# Shaping a minibinder against UBC9

A tyrosine in a surface loop of the SUMO-conjugating enzyme UBC9 marks this binding site, with prolines nearby and acidic side chains on either flank. The binder is a helical miniprotein of 63 residues.

Target sequence: MSEDSIAVQRLRQERKNWRRDHPAGFWARPIPSDDGSMNLMMWNAGIPGKTGTDWEGGVYKMSLSFSDDYPSKPPLVKFTPPLYHPNVYPSGTVCLSILNEDKDWKPSVTIKQILKGVQDLLDAPNMADPAQREPYMDLKNDPELKEVGGELE

Starting binder sequence: MTHLEHYRMVLRMHAAYYRAAEEIKPELYEYIQEAIRAFKAGASSEAVLRIRQRMLDLIEENQ

This is the structural model for those sequences.
Amino acid sequence: MSEDSIAVQRLRQERKNWRRDHPAGFWARPIPSDDGSMNLMMWNAGIPGKTGTDWEGGVYKMSLSFSDDYPSKPPLVKFTPPLYHPNVYPSGTVCLSILNEDKDWKPSVTIKQILKGVQDLLDAPNMADPAQREPYMDLKNDPELKEVGGELE
Amino acid sequence: MTHLEHYRMVLRMHAAYYRAAEEIKPELYEYIQEAIRAFKAGASSEAVLRIRQRMLDLIEENQ
Repeated sequence: MSEDSIAVQRLRQERKNWRRDHPAGFWARPIPSDDGSMNLMMWNAGIPGKTGTDWEGGVYKMSLSFSDDYPSKPPLVKFTPPLYHPNVYPSGTVCLSILNEDKDWKPSVTIKQILKGVQDLLDAPNMADPAQREPYMDLKNDPELKEVGGELE
Repeated sequence: MTHLEHYRMVLRMHAAYYRAAEEIKPELYEYIQEAIRAFKAGASSEAVLRIRQRMLDLIEENQ
């Protein structure tokens, strides 16, 4: 009980809070270990595409991998399978400032905030920090993008 | 086919992928990748759209 790591203690609270209250259409849960026990350090999650966007109708699956330094360090967040998006690495890893300990990650950032931030990223790509070439080139070569000075709408 | 049209098509293929039966998802994902590769290689709009149609046909066959 008092032997749990700081990371495990925080993740128990995150799970309790998520089970009590989470945004409609979102899901998140720890995955079992090889022996069937719950592994709080590894979660699967799903985020819905926003209504009115080209992502509408999908619920996009991702994994969250937490280190022993959580919450001082962010989790590794990966789409499984990788999505076609300028800020998603070919491995599926999400490039987002709130997931970067050198940028906007703070220990107070919750799993709910992570998932909402990733949902927002889907239809608001950051063209200043590309992680995947082909979707970046698709949007960079868009005549509407060139007309507005390179910042993607 | 413009770059924006291609981008939007691929996003909608992803959405269709998530709605489909689990058993065919690996095959559907390969169609998505094939469409991406074809556009990158300069394939015609007709060729790219044919790949999408094969994906949609597979989904319909397994509904």

That tyrosine is target Y84, met by H6, Y7, V10 and H14 on the binder's helix 1 and by I36 on its helix 2. All structures here are predicted, and the binding outcomes are computed from them rather than measured. Each variant adds a mutation to the template, the best design so far, and is compared with it.

## 1. Y29R

Binder Y29, on helix 2, rests against target P81 and hydrogen-bonds to the backbone of P82. The Y29R variant is predicted to be far less able to bind. The modelling yields no reliable arrangement of the complex. A flexible, charged arginine is presumably a poor substitute for a ring lying against proline.

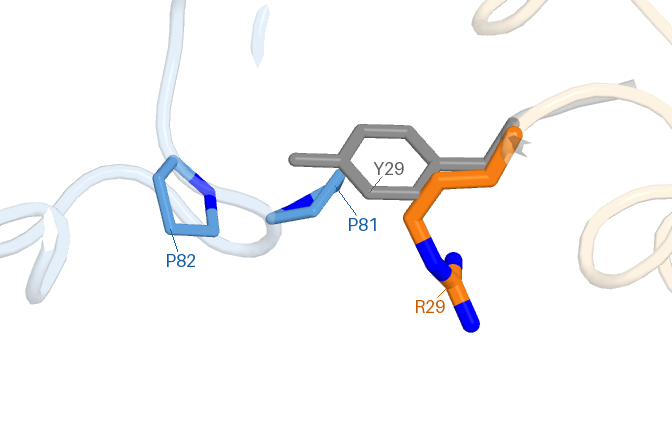
Y29R beside target P81 and P82, with the old side chain gray, the new one orange and target residues blue. Here and below, any dashes link polar atoms that lie close in one sampled model; the description keeps to bonds found in a majority of the models.

## 2. H3Y

Early in helix 1, binder H3 touches target D138 and N141 and hydrogen-bonds to D138. H3Y makes predicted binding much weaker. Tyrosine keeps the packing but loses the hydrogen bond, perhaps because its hydroxyl lies too far out to meet the carboxylate.

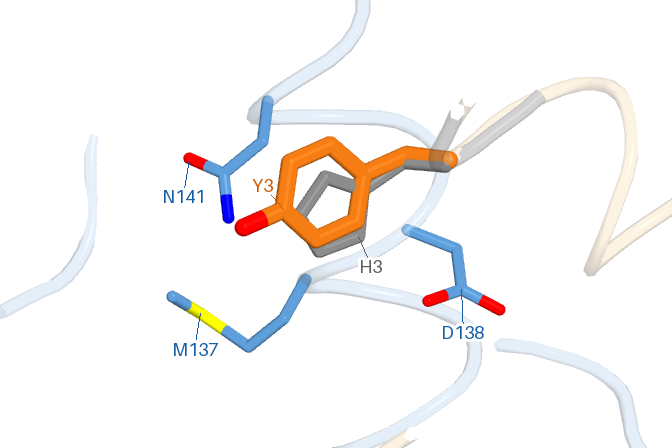
H3Y with target M137, D138 and N141.

## 3. Y29I

Isoleucine replaces binder Y29, the partner of target P81 and the P82 backbone. Against the template, Y29I is predicted to give a much poorer binder. I29 still touches P81, and binder Y18 joins it, but the P82 hydrogen bond disappears, as does the one from binder H14 to the target Y84 backbone. Hydrophobic contact alone appears insufficient here.

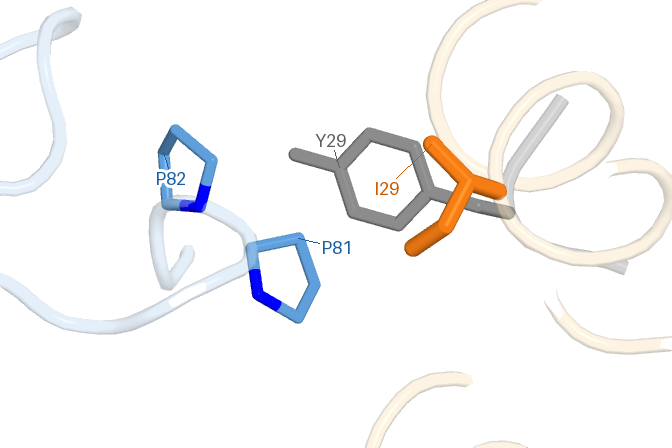
Y29I with target P81 and P82.

## 4. A15Y

Binder A15, on helix 1, only grazes the target's W55 to G58 loop and Y60. In the model, the A15Y variant engages the target far less strongly than the template does. Y15 lies against target G57 and G58, but binder H6 and H14 lose their packing on target Y84 and L83, respectively. Binder R12 loses its salt bridge to target D54, and binder K25 nears the like-charged target K61. The bulky ring probably pushes the helix out of position.

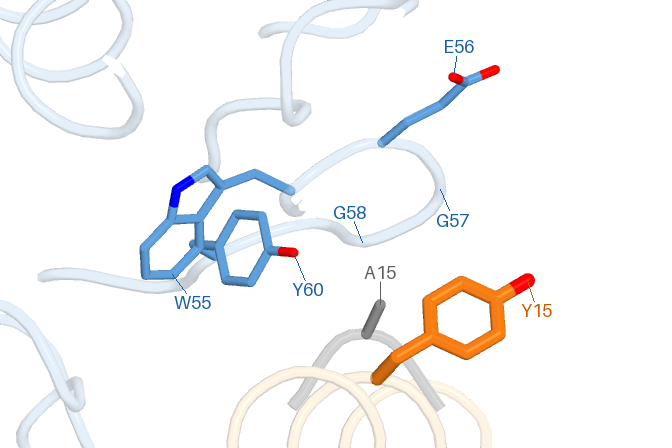
A15Y with target W55, E56, G57, G58 and Y60.

## 5. H6F

Binder H6 leans on target Y84 and hydrogen-bonds to D138. Computed binding by the H6F variant trails that of the template. Phenylalanine keeps the Y84 contact but cannot make the hydrogen bond, and binder Y7 also loses touch with D138. Looser contact with this aspartate may explain the cost in this template.

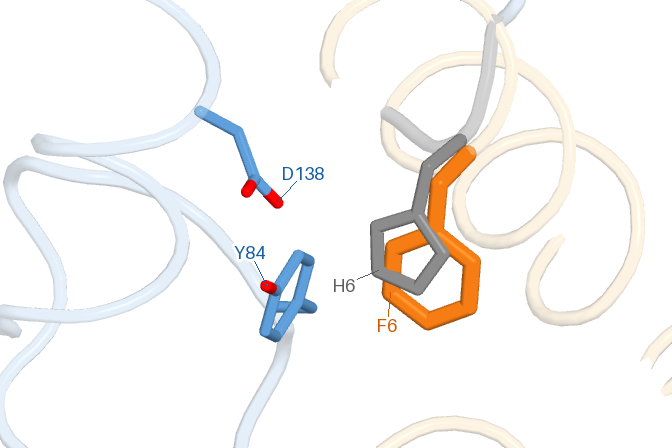
H6F with target Y84 and D138.

## 6. Y7G

Binder Y7 nestles among target Y84, P86, P135, D138 and L139. Y7G is predicted to reduce affinity sharply, and no dependable binding geometry emerges. Glycine probably leaves this largely nonpolar patch uncovered and may also destabilize helix 1.

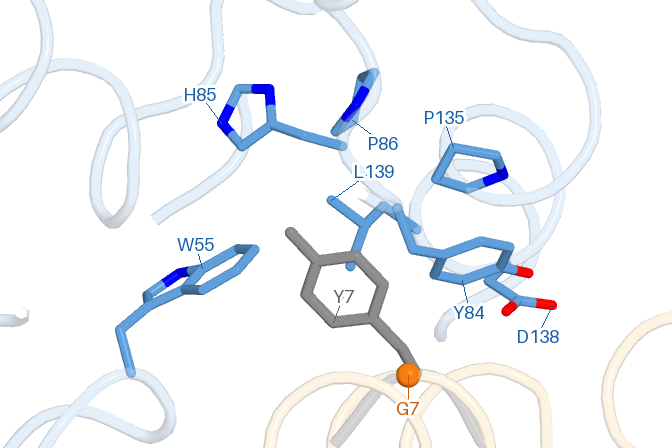
Y7G laid onto the template's pose, with target Y84, P86, P135, D138 and L139.

## 7. K40Y

On helix 2, binder K40 lies along target E134 and forms a salt bridge with it. The K40Y variant is expected to be better able to bind, and it becomes the template. Y40 contacts target E134, M137 and D138, hydrogen-bonding to the backbones of E134 and D138 and to the D138 side chain. This broader hold on the target helix seems to outweigh losing the salt bridge, binder H14's bond to the Y84 backbone and binder R19's contact with target G57.

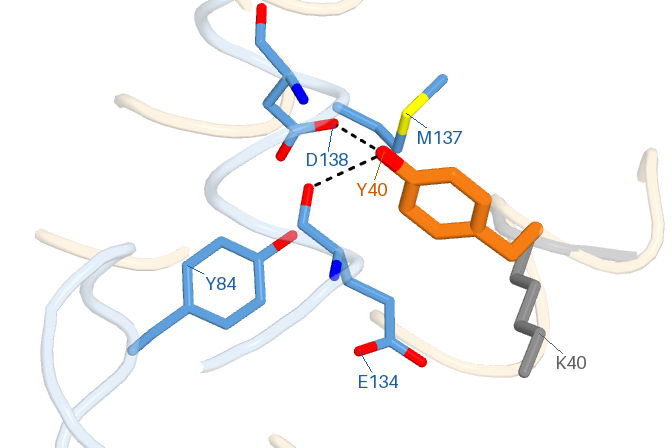
K40Y with target Y84, E134, M137 and D138.

## 8. Y17E

Binder Y17, on helix 1, sits against target P81. Y17E makes modelled binding much weaker. Glutamate finds no lasting partner, and binder Y40 loses its bond to the target D138 backbone. A carboxylate likely offers little to proline's nonpolar ring.

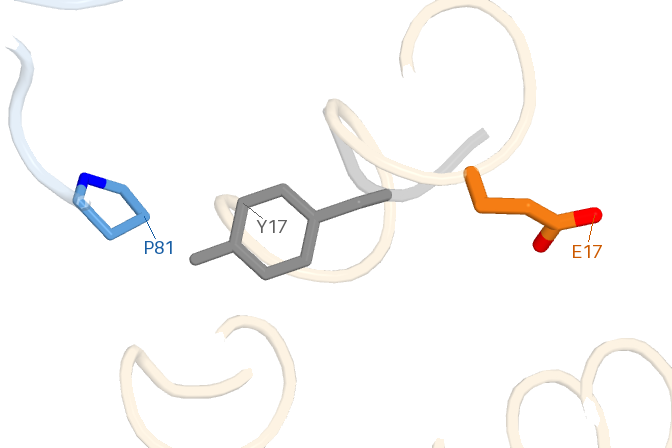
Y17E with target P81.

## 9. Y18E

In the template, binder Y18 reaches from helix 1 across the target strand at V59, Y60 and K61, hydrogen-bonding to the K61 backbone. Y18E is predicted to give a better binder, and it is carried forward with K40Y. E18 touches target G58, V59 and Y60, while binder H14 regains its bond to the target Y84 backbone. No salt bridge to K61 appears, so the gain may come from a smaller side chain letting the helix settle.

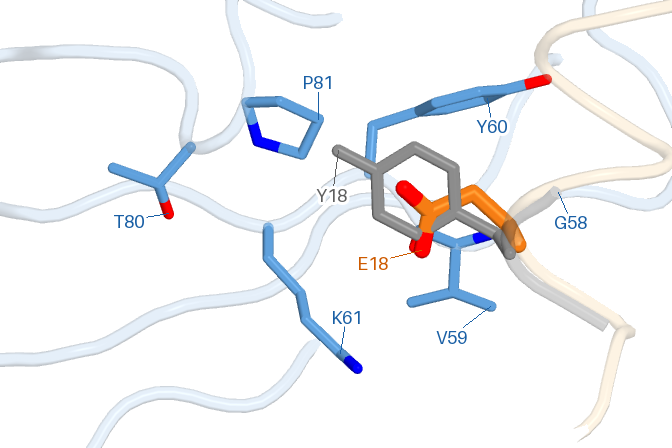
Y18E with target G58, V59, Y60 and K61.

## 10. K25E

Binder K25, on helix 2, has no persistent contact with the target. The K25E variant is computed to engage the target far less strongly than the template does. The binder can no longer be placed with confidence, and the contacts do not explain why.

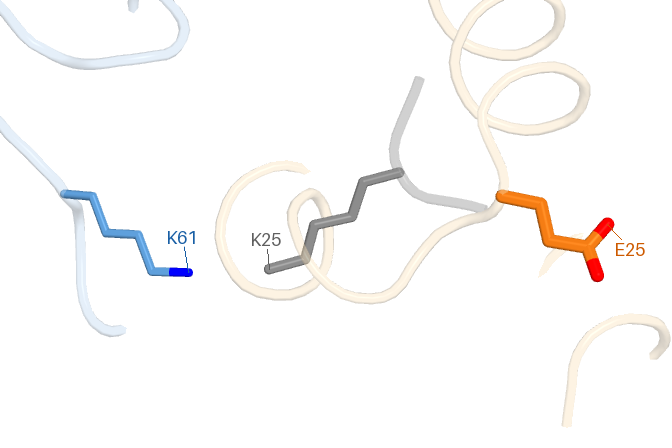
K25E laid onto the template's pose, with target K61.

## 11. Y29V

Binder Y29 still meets target P81 and the P82 backbone. Predicted binding by the Y29V variant falls far behind that of the template. Valine makes no stable target contact. Binder E18 gains a salt bridge to target K61, but binder H6, R12 and H14 lose their respective interactions with target Y84, D54 and L83. Taken with the arginine and isoleucine variants, this suggests that the position needs tyrosine's combination of reach, ring and hydroxyl.

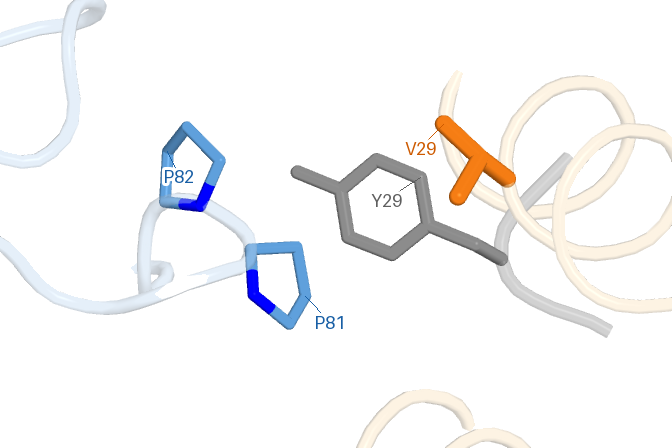
Y29V with target P81 and P82.

## 12. Y17H

Histidine replaces binder Y17, whose ring rests on target P81. Y17H is predicted to enhance affinity, and it joins K40Y and Y18E in the template. H17 preserves the proline contact, and binder H14 now also packs against target Y84. Unlike glutamate, histidine keeps a flat ring here, and its smaller size may let neighbouring residues fit more closely.

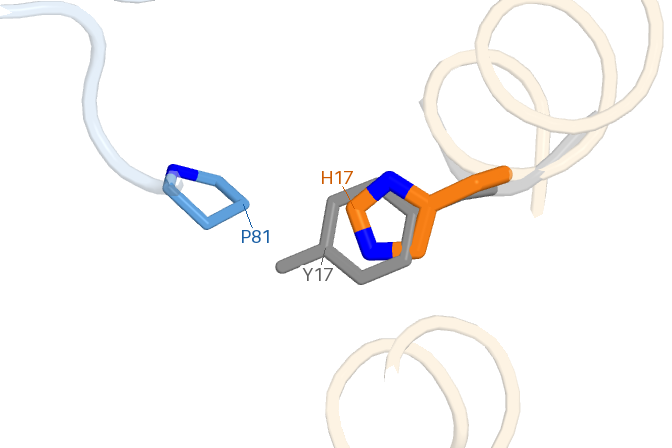
Y17H with target P81.

## 13. R8Y

Binder R8, on helix 1, lies against target D54 and forms a salt bridge with it. The R8Y variant is expected to be less able to bind. Y8 touches D54 without a polar bond, and binder H3 loses contact with target N141. The aspartate seems to need more than packing from this position.

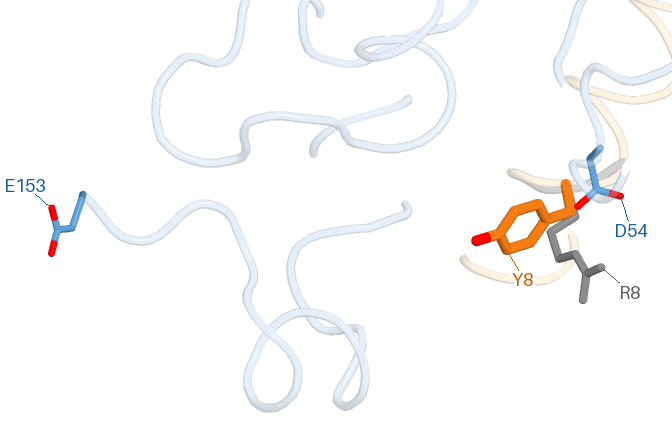
R8Y with target D54 and E153.

## 14. H6F

H6F returns on the updated template, where binder H6 still touches target Y84 and hydrogen-bonds to D138. This time it leaves predicted binding about the same. F6 again keeps Y84 and gives up the bond, while binder H3, I36 and Y40 lose contact with target N141, E134 and M137, respectively. The bond may matter less now that Y40 also engages D138, though the templates differ by other mutations too.

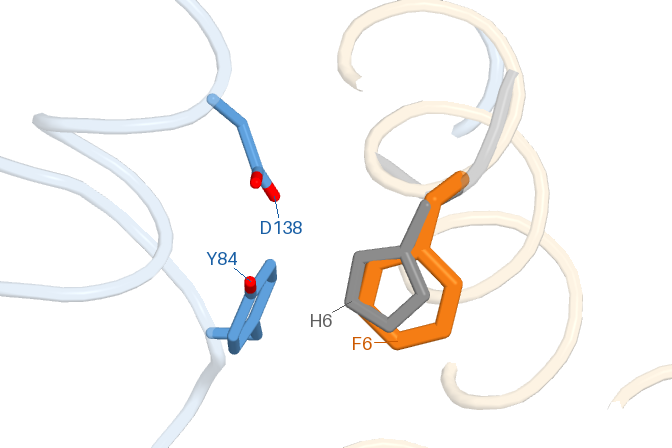
H6F with target Y84 and D138.

## 15. Q33L

Binder Q33, on helix 2, has no regular partner on the target. Against the template, Q33L is predicted to give a far poorer binder. No trustworthy model of the complex results, so contacts offer no explanation. Glutamine might be supporting the binder's own structure.

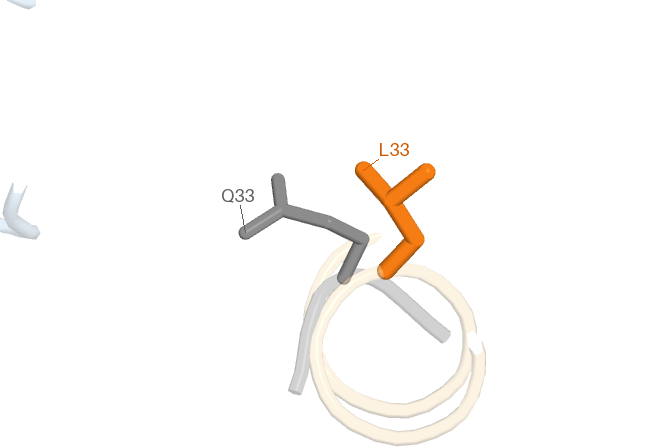
Q33L laid onto the template's pose, with no target residue near enough to draw.

## 16. I36Y

Binder I36 now touches both Y84 and E134 of the target. In the model, the I36Y variant engages the target about as strongly as the template, which is retained. Y36 keeps both contacts, although binder H6 slips off Y84. There appears to be room for a ring, but no net benefit.

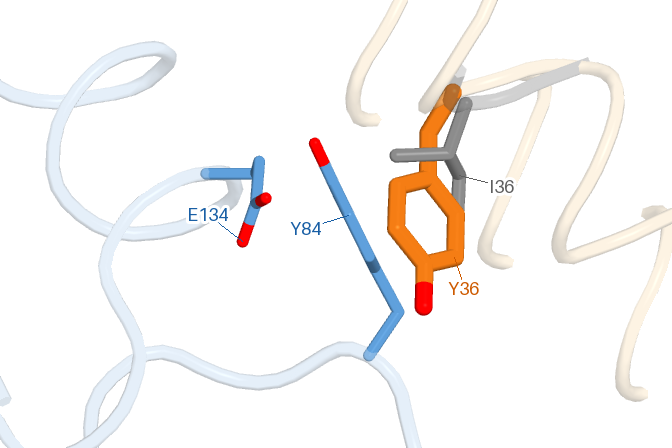
I36Y with target Y84 and E134.

## 17. R8H

Histidine replaces binder R8, a salt-bridge partner of target D54. Computed binding by the R8H variant resembles that of the template, so arginine stays. H8 touches D54 and hydrogen-bonds to it, while binder L4 loses contact with target D142. Set beside R8Y, this suggests that a hydrogen bond can stand in for the salt bridge.

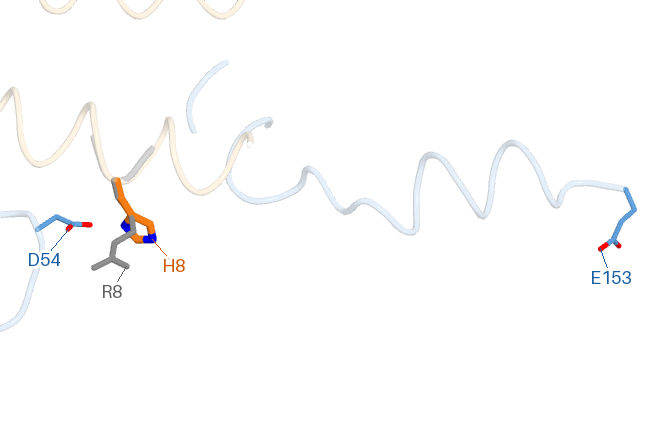
R8H with target D54 and E153.

## 18. I36L

Binder I36, which spans target Y84 and E134, is exchanged for its isomer. I36L is predicted to reduce affinity. Leucine retains only Y84, and binder Y40 loses its packing on target M137. Since isoleucine and tyrosine both reach E134, shape probably matters here as well as hydrophobicity.

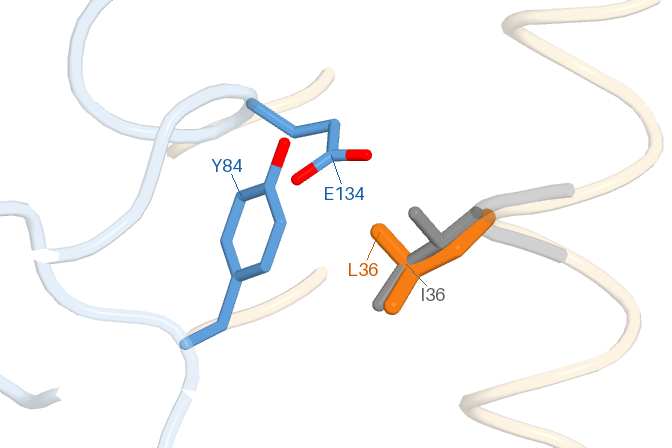
I36L with target Y84 and E134.

## What UBC9 wants from a binder

The best design carries Y17H/Y18E/K40Y. It is predicted to bind far better than the starting design, and its interface is modelled with confidence.

Final binder sequence: MTHLEHYRMVLRMHAAHERAAEEIKPELYEYIQEAIRAFYAGASSEAVLRIRQRMLDLIEENQ

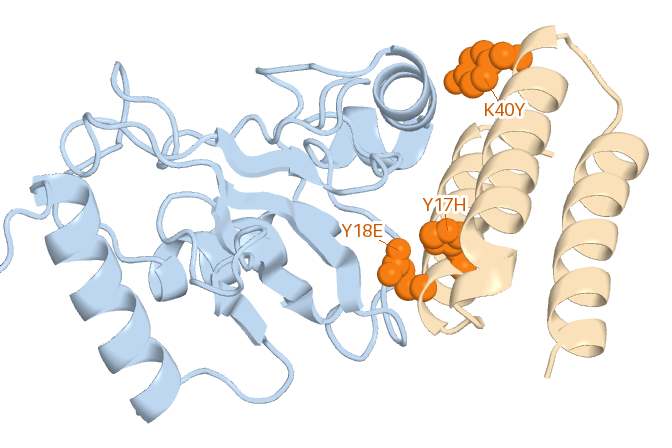
The final complex, with the target pale blue, the binder pale orange and the Y17H/Y18E/K40Y side chains as orange spheres.

The predictions favor a binder that surrounds target Y84, with binder Y7 filling the adjacent patch and isoleucine or tyrosine at position 36 reaching both Y84 and E134. Along the target helix from E134 to N141, they favor rings that also form hydrogen bonds, notably binder H3 and Y40. The value of binder H6's bond depends on the template.

At target P81 and P82, the preferred binder residues are tyrosine at 29 and a ring at 17, with histidine the best tried. Target D54 is best served by a polar bond from arginine or histidine at binder position 8. Against the target strand, glutamate at binder position 18 fares better than tyrosine.

The same predictions argue against a bulky ring at binder position 15, glycine at 7, glutamate at 17 and leucine at 36. They also favor keeping binder K25 and Q33, since a residue without steady target contacts is not necessarily free to change.